# A nanobody against 2-phospho-L-lactate guanylyltransferase

The starting design is a 126-residue nanobody that sets all three CDR loops against 2-phospho-L-lactate guanylyltransferase from Actinomycetota. Every structure here is computed, and every binding outcome is inferred from those models rather than measured.

Target sequence: MTHSIAVLIPVKSFADAKHRLAEVMGANERAALARNMAETVIAAAAPLPVTVVCDDQQVADWATGQGAAVVWADQPGLNAAVQCGVTALAAQGVAQVVVAHGDLPRATQLAPCAEFVGVTLVPDRHNDGTPVAVVPAEAGFVFAYGPGSYAKHVAEAERLGLPWRSLRDPDLGHDVDEPDDLEGAGL

Starting binder: QVQLVESGGGLVQAGGSLRLSCAVSGRFLGLYIIGWFRQAPGKEREFVAGIYLLFVRTYVADSAKGRFTISRDNAKNSVYLQMDSLKPEDTALYYCAARRFSPDSGLRDWTGYAYWGQGTQVTVSS

The two are predicted to dock like this:
């Protein structure tokens, strides 16, 4: 089956998830939270096909149970995993890849992100990270996740001469990594 | 700790509508699930609807599905129960309650909720 647009979700081991929440959540709670957030992002991908990229067998088994395809990351790190997944999807004939983090508890719809031909970048609420990035699969886009990734991804789209846009979505921009992400209205 | 204050109860004709509000305050509210429960005289507390504060995901009991909607107002840290097509059997004291997110407990189990409001009476006349 060839799909024009596909969602790629990098997912780390749930057992080791969300270390920065340890001051307010126990390990079992953090694992359950991480799994629930990833399930929310998978559900938000409908009707687009989902591929999970991971290097943990429990995640791979879980992803298969969620109806997602699995790509095994052959190099450590988020950037390498995403690059591996985009390359695999391009080889399957996918034209656009929606790269969505697995920690977006308020995600409801990812498909609208792919309506723009080119690069779409969804910043977090601090304009620092990139919870969602849509790229042409064959463009050679170099991902730079980590602090300041949004600005780096804008620069990468410009370096490649690709049309690009910023899509500001409070729900997609609400990733959960630190205790402050659990405060009140956070909205 | 979490504090909850319900409002919006009252008397309404069958087929009518009512909106209950629950004002929620506390630290790290994203750790919590808010549930609406009801208790009619002589009956056990019954789950009505629930929302994970961190997620947009909601659950509604089968008895209320299609008639009741749970939602939140992000700006006011408030949770709402919109009740439409009300029936006399919906008459009860309605409670807003909070529980910590937990992998081991279902949101429908009232015994898992540590924080409770005072309740607001809903009466549906024939």
């Amino acid at each position: 089956m060839t799909h024009s647009i596909a969602v790629l979700i990098p997912v780390k081991s749930f057992a080791d998830a969300k270390h920065r929440l340890a001051e307010v959540m126990g390990a079992n709670e953090r694992a359950a939270l991480a799994r629930n957030m990833a399930e929310t992002v998978i559900a938000a991908a409908a009707p687009l096909p989902v591929t999970v990229v991971c290097d943990d067998q429990q995640v791979a088994d879980w992803a298969t149970g969620q109806g997602a395809a699995v790509v095994w990351a052959d190099q450590p790190g988020l950037n390498a995993a995403v690059q591996c997944g985009v390359t695999a999807l391009a080889a399957q004939g996918v034209a656009q890849v929606v790269v969505a983090h697995g920690d977006l508890p308020r995600a409801t719809q990812l498909a609208p992100c792919a309506e723009f031909v080119g690069v779409t970048l969804v910043p977090d609420r601090h304009n620092d990270g990139t919870p969602v990035a849509v790229v042409p699969a064959e463009a050679g886009f170099v991902f730079a996740y980590g602090p300041g990734s949004y600005a780096k991804h804008v620069a990468e789209a410009e370096r490649l001469g690709l049309p690009w846009r910023s899509l500001r979505d409070p729900d997609l921009g609400h990733d959960v990594d630190e205790p402050d992400d659990l405060e009140g209205a956070g909205l | 700790q979490v504090q909850l204050v319900e409002s919006g109860g009252g008397l309404v004709q069958a087929g009518g509508s009512l909106r209950l509000s629950c004002a929620v305050s506390g630290r790290f509210l994203g750790l919590y699930i808010i549930g609406w429960f009801r208790q009619a005289p002589g009956k056990e507390r019954e789950f009505v609807a629930g929302i994970y504060l961190l997620f947009v995901r909601t659950y509604v009991a089968d008895s209320a599905k299609g008639r009741f909607t749970i939602s939140r107002d992000n700006a006011k840290n408030s949770v709402y129960l919109q009740m439409d097509s009300l029936k006399p059997e919906d008459t009860a004291l309605y409670y807003c309650a909070a529980r910590r997110f937990s992998p081991d407990s279902g949101l429908r189990d009232w015994t898992g909720y540590a924080y409770w409001g005072q309740g607001t009476q809903v009466t549906v006349s024939s």

Numbering runs sequentially along each chain, without an antibody scheme. The binder's CDR1 lies along target residues L182 to G184. In CDR2, L54 and F55 meet a largely nonpolar patch around the target's L33, M37 and P105, while CDR3 rests on the target helix bearing E29, A32 and N36. Each mutant is built on, and compared with, the best design so far, called the current lead.

## CDR2 and the target helix

Q: Are the binder changes F55N and R100P together a help, a hindrance, or neither?

A: A large hindrance, by prediction. Binder F55 sits against target L33, N36, M37, T40 and P105, while binder R100 forms a salt bridge with target E29 and a hydrogen bond to the backbone of target V24. The mutant cannot be placed reliably, so its contacts are unknown. Losing either the ring or the charge could be responsible.

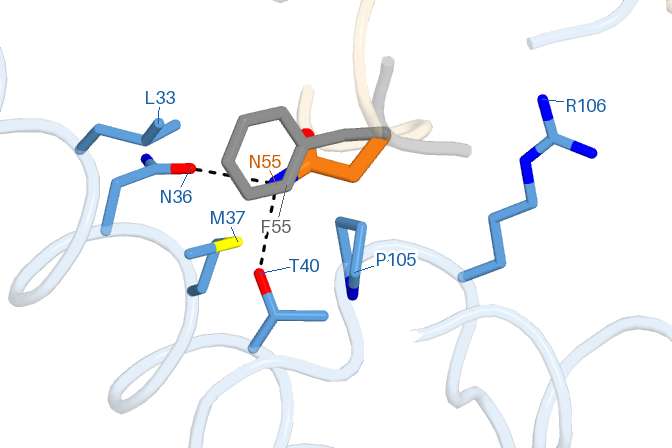
F55N beside target L33, N36, M37 and P105, with the old side chain gray, the new one orange and target residues blue. The close-ups each come from a single predicted structure, whose polar contacts are dashed; the text counts only contacts that most of the models share.

Q: Which way does affinity move with F55Q and R57W?

A: Sharply downward, in the model. Binder Q55 only grazes target P105, and W57 makes no lasting contact where R57 hydrogen-bonds to target N36. Target L33 gains binder Y52 as a neighbour but loses F101. A polar amide probably replaces the ring poorly, although the two changes are not separated.

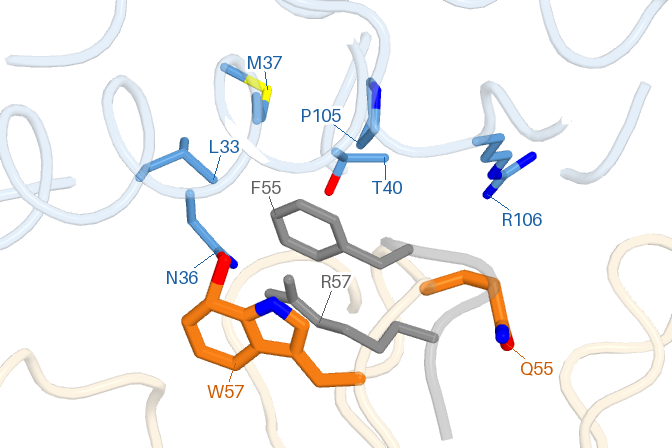
F55Q and R57W, with target L33, N36, M37 and P105.

## The flanking loops, CDR1 and CDR3

Q: Does the G30L mutant lose or gain affinity?

A: It gains predicted affinity and becomes the current lead. Binder L30 keeps glycine's backbone hydrogen bond with target L182 and adds packing against target L182, E183 and G184. Elsewhere, binder L53 gains a backbone hydrogen bond to target R106, and binder F28 leaves target L182. Leucine seems to cover surface that glycine cannot reach.

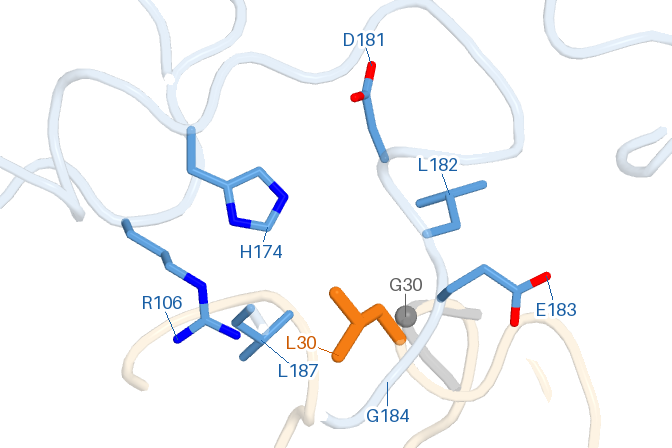
G30L, with target L182, E183 and G184.

Q: Which binds more strongly, the current lead or a mutant with F101W and P103G?

A: The mutant is predicted to be stronger, and both changes carry forward. Binder W101 retains phenylalanine's contacts with target A32, L33 and N36 and also reaches target M25. Binder G103 only brushes target A32, where proline nestles, and binder R57 loses its hydrogen bond to target N36. The larger ring is a plausible cause, but this pair alone cannot establish that.

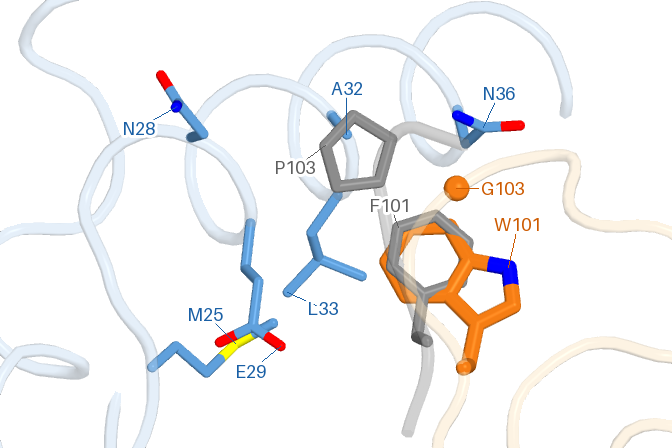
F101W and P103G, with target M25, A32, L33 and N36.

## Around the rim of the interface

Q: Were the binder to carry V56I, how would it fare?

A: It is expected to be on par with the current lead, which stays. Binder V56 touches target R106 and T108, whereas isoleucine touches only R106. The extra carbon brings no evident benefit.

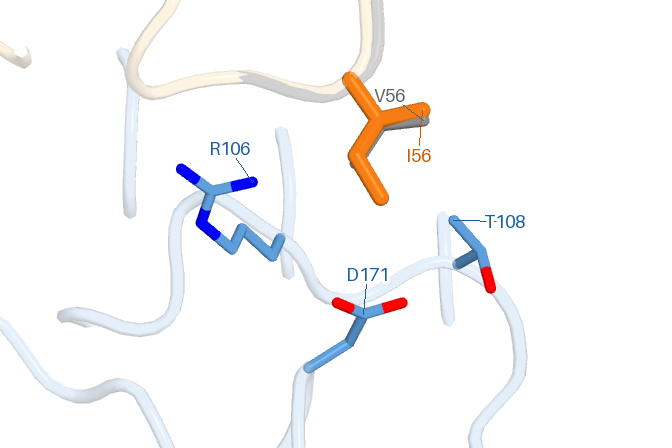
V56I, with target R106, T108 and D171.

Q: What is the verdict on F28I with V56I?

A: A large predicted hindrance. Binder F28 lies against target V24, P179 and E183, with a backbone hydrogen bond to E183. I28 instead meets target L187, and binder L29 loses its backbone pairing with target L182, suggesting that CDR1 shifts. Binder I56 holds valine's contacts here and is about neutral alone, so F28I is the likelier cause.

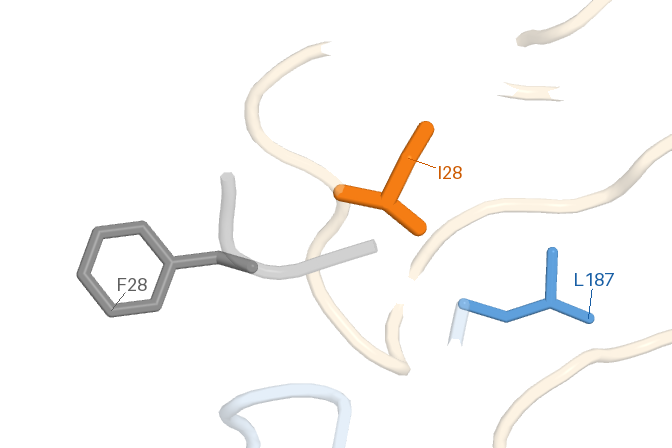
F28I near target L187, with the old binder laid onto the new pose.

Q: In which direction do R27S and R100F move affinity?

A: Far downward, as computed. Binder R27 and R100 form salt bridges with target E183 and E29, respectively. Both bridges vanish, along with the hydrogen bond to target V24, and the replacements scarcely reach the target. Charge pairing probably matters, though each arginine's share is unknown.

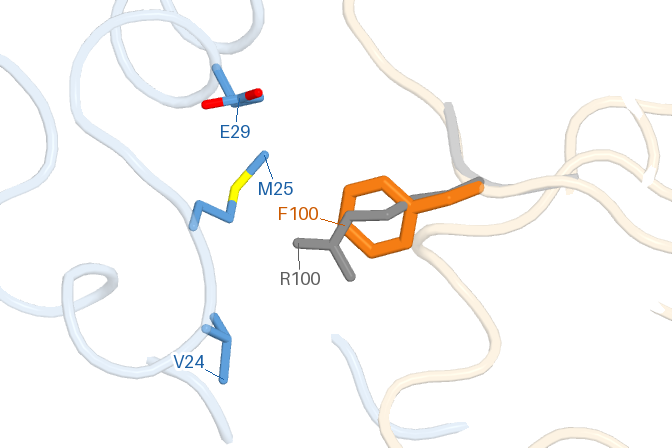
R100F, with target V24, M25 and E29.

## The aromatic contacts and their neighbours

Q: Does a mutant with F28T and W101F gain or lose affinity?

A: It loses affinity in the model. Binder T28 keeps the backbone hydrogen bond to target E183 but none of the ring's packing, and binder F101 falls short of target M25. Binder R57 regains its bond to target N36. Reduced nonpolar contact at either site could explain the loss.

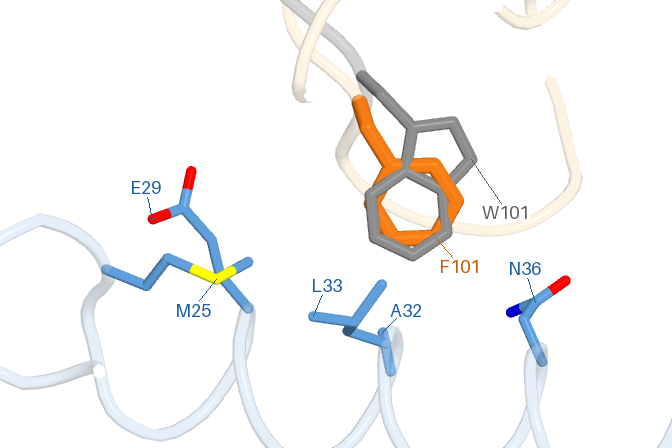
W101F, with target M25, A32, L33 and N36.

Q: How does L29S with F55Y rank against the current lead?

A: The current lead is predicted to bind far more strongly. Binder S29 trades leucine's packing on target G184, and the backbone pairing with target L182, for a hydrogen bond to the G184 backbone. Binder Y55 keeps target N36 and P105 but loses L33 and M37. Its hydroxyl may suit that greasy patch poorly, but either change could be responsible.

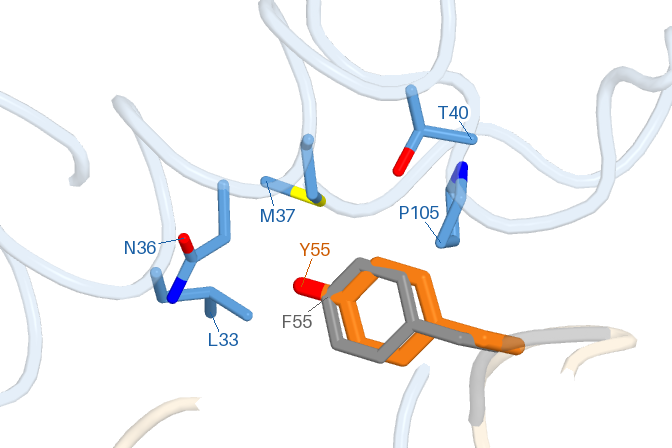
F55Y, with target L33, N36, M37 and P105.

Q: How would a binder carrying F28Y and F55P fare?

A: Likely far worse, the prediction says. No dependable pose emerges, so contacts cannot explain the result. Proline removes the ring facing target L33 and M37 and constrains the backbone, while tyrosine adds a hydroxyl to the ring facing target V24 and P179. Their effects cannot be told apart.

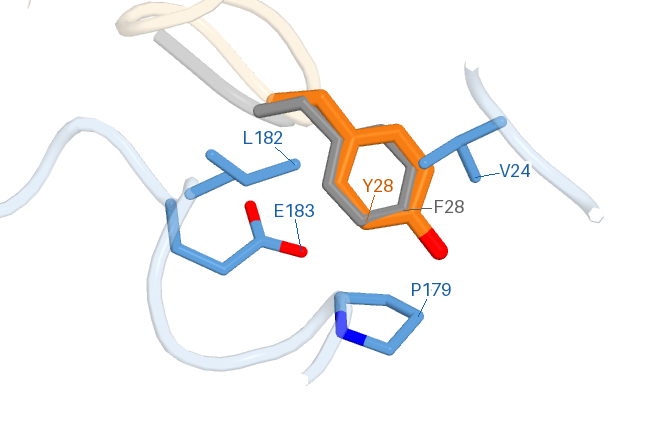
F28Y, with target V24, P179, L182 and E183.

Q: Do F55H and D104Y help, hinder, or neither?

A: They are predicted to hinder greatly. Of phenylalanine's partners, binder H55 retains only target P105, and binder L54 and V56 lose target L182 and T108, respectively. Binder D104 merely skims target N36, and Y104 finds no stable partner. The contacts point toward the smaller, more polar histidine without isolating it.

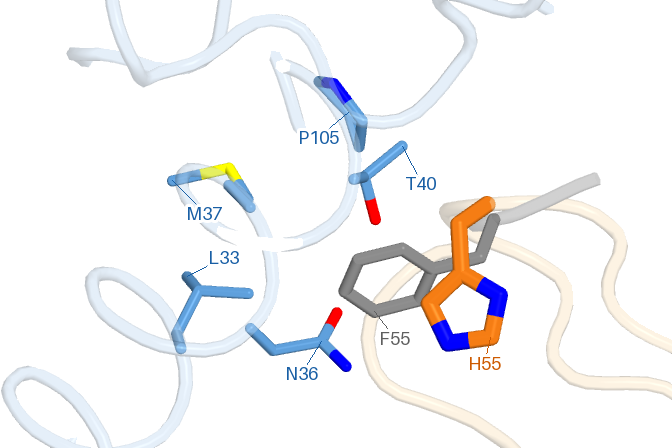
F55H, with target L33, N36, M37 and P105.

## Along CDR3 and CDR1

Q: Where does affinity go with G103P and G112D?

A: Upward, by prediction, and this mutant becomes the current lead. Restored binder P103 settles against target A32, which glycine hardly reaches, and may stiffen the loop. Binder position 112 has no persistent target contact before or after, so contacts do not explain any part it plays. Neither change can take sole credit.

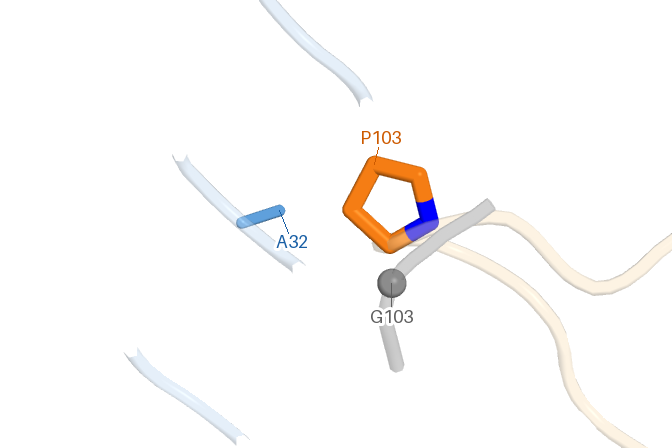
G103P, with target A32.

Q: Is affinity gained or lost with L30G?

A: Much predicted affinity is lost. Binder G30 keeps the backbone hydrogen bond with target L182, but the packing on target L182 and E183 disappears, and binder N77 no longer rests on target A185. This reversal supports the inference that the leucine side chain itself is useful.

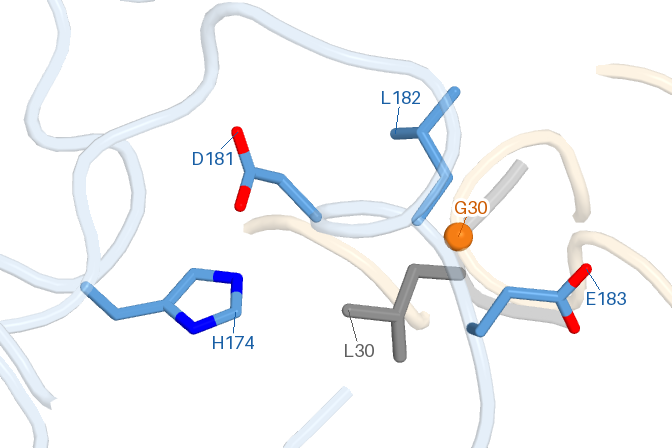
L30G, with target H174, D181, L182 and E183.

Q: Which is stronger, the current lead or a mutant with F28L and L30G?

A: The current lead, by a wide computed margin. Binder L28 preserves phenylalanine's contacts with target V24, P179 and E183, while G30 again forfeits leucine's packing. Because L30G alone is already very costly, this says little about leucine at position 28.

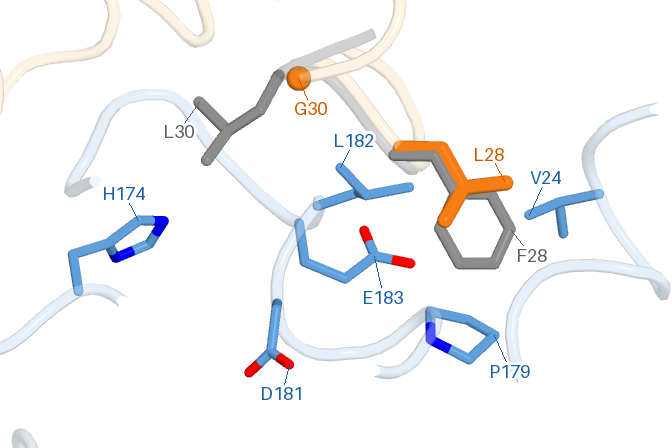
F28L and L30G, with target V24, P179, L182 and E183.

## The nonpolar centre

Q: Were the binder to carry W101F alone, how would it do?

A: It is expected to do far worse. Binder F101 still meets target A32, L33 and N36 but misses M25. Regained contacts, from binder R57 to target N36 and binder L30 to target G184, do not compensate. This isolates the value of tryptophan, probably through its longer reach.

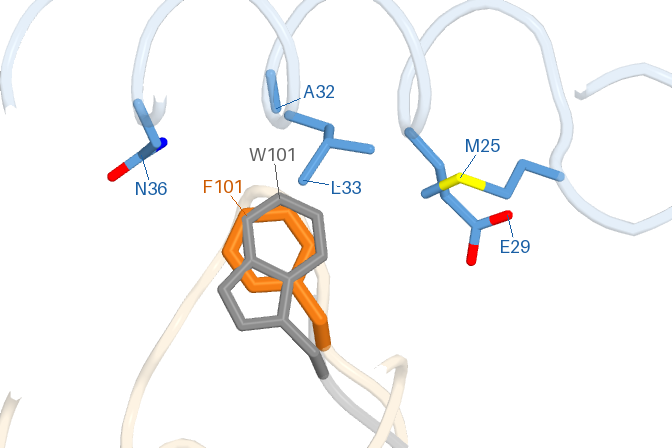
W101F, with target M25, E29, A32, L33 and N36.

Q: Is L54E a help, a hindrance, or neither?

A: A severe hindrance in the model. Binder L54 lies against target P105 and L182 and makes a backbone hydrogen bond to target R106. The mutant has no trustworthy pose to inspect, but burying a charge on that nonpolar surface is probably costly, even with an arginine nearby.

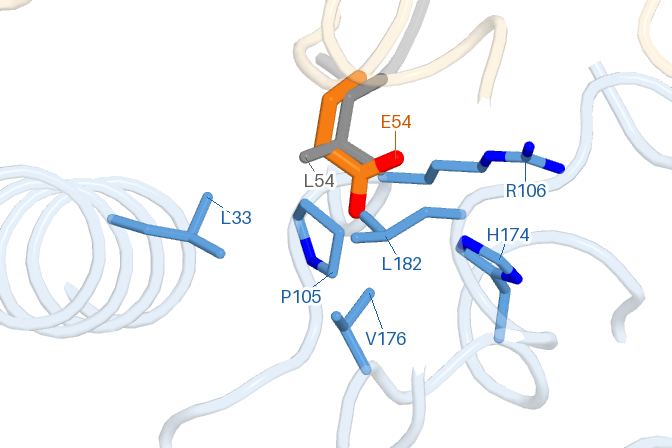
L54E, with target P105, R106, V176 and L182.

Q: Which way does F55G move affinity?

A: Steeply downward, as predicted. Binder G55 loses target L33, N36 and M37 and only grazes P105 and R106. Binder W101 also loses target M25, and binder L29 stops packing on target G184. The ring appears both to fill the central patch and to help seat the other loops.

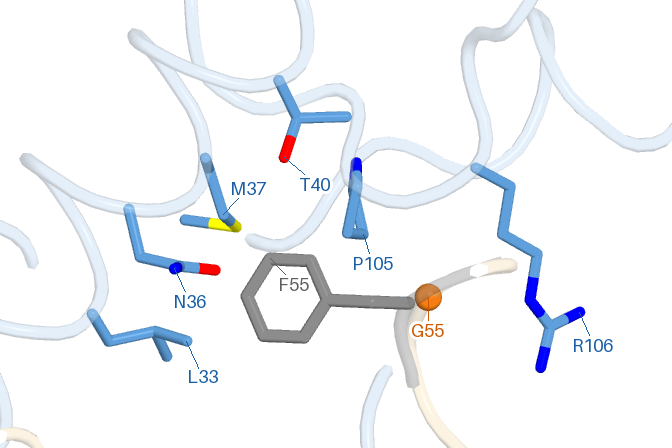
F55G, with target L33, N36, M37, P105 and R106.

## What this target wants

The best design carries G30L, F101W and G112D, with P103 back in place. It is predicted to bind far better than the start, and its modelled interface is confident.

Final binder: QVQLVESGGGLVQAGGSLRLSCAVSGRFLLLYIIGWFRQAPGKEREFVAGIYLLFVRTYVADSAKGRFTISRDNAKNSVYLQMDSLKPEDTALYYCAARRWSPDSGLRDWTDYAYWGQGTQVTVSS

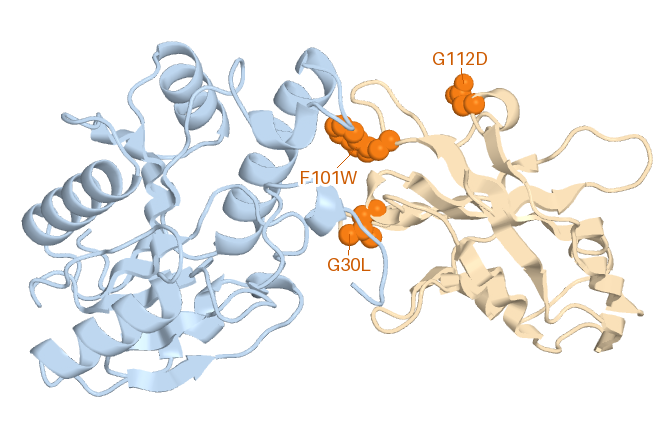
The final complex, with the target pale blue, the binder pale orange and side chains that differ from the start as orange spheres.

The predictions favor a nonpolar core: binder F55 on target L33, M37 and P105, binder L54 on target P105 and L182, and binder W101 reaching target M25. They also favor leucine at binder position 30, adding packing where CDR1 pairs with the backbone of target L182. Single changes support each of these choices.

Paired changes suggest keeping binder F28 on target V24 and P179, binder L29 on target G184, and binder R27 and R100 opposite target E183 and E29. Binder P103 and D112 are favored as a pair, while position 56 accepts valine or isoleucine. The models argue against small or polar side chains at binder position 55, a negative charge at 54, isoleucine at 28, and trimming 30 to glycine or 101 to phenylalanine.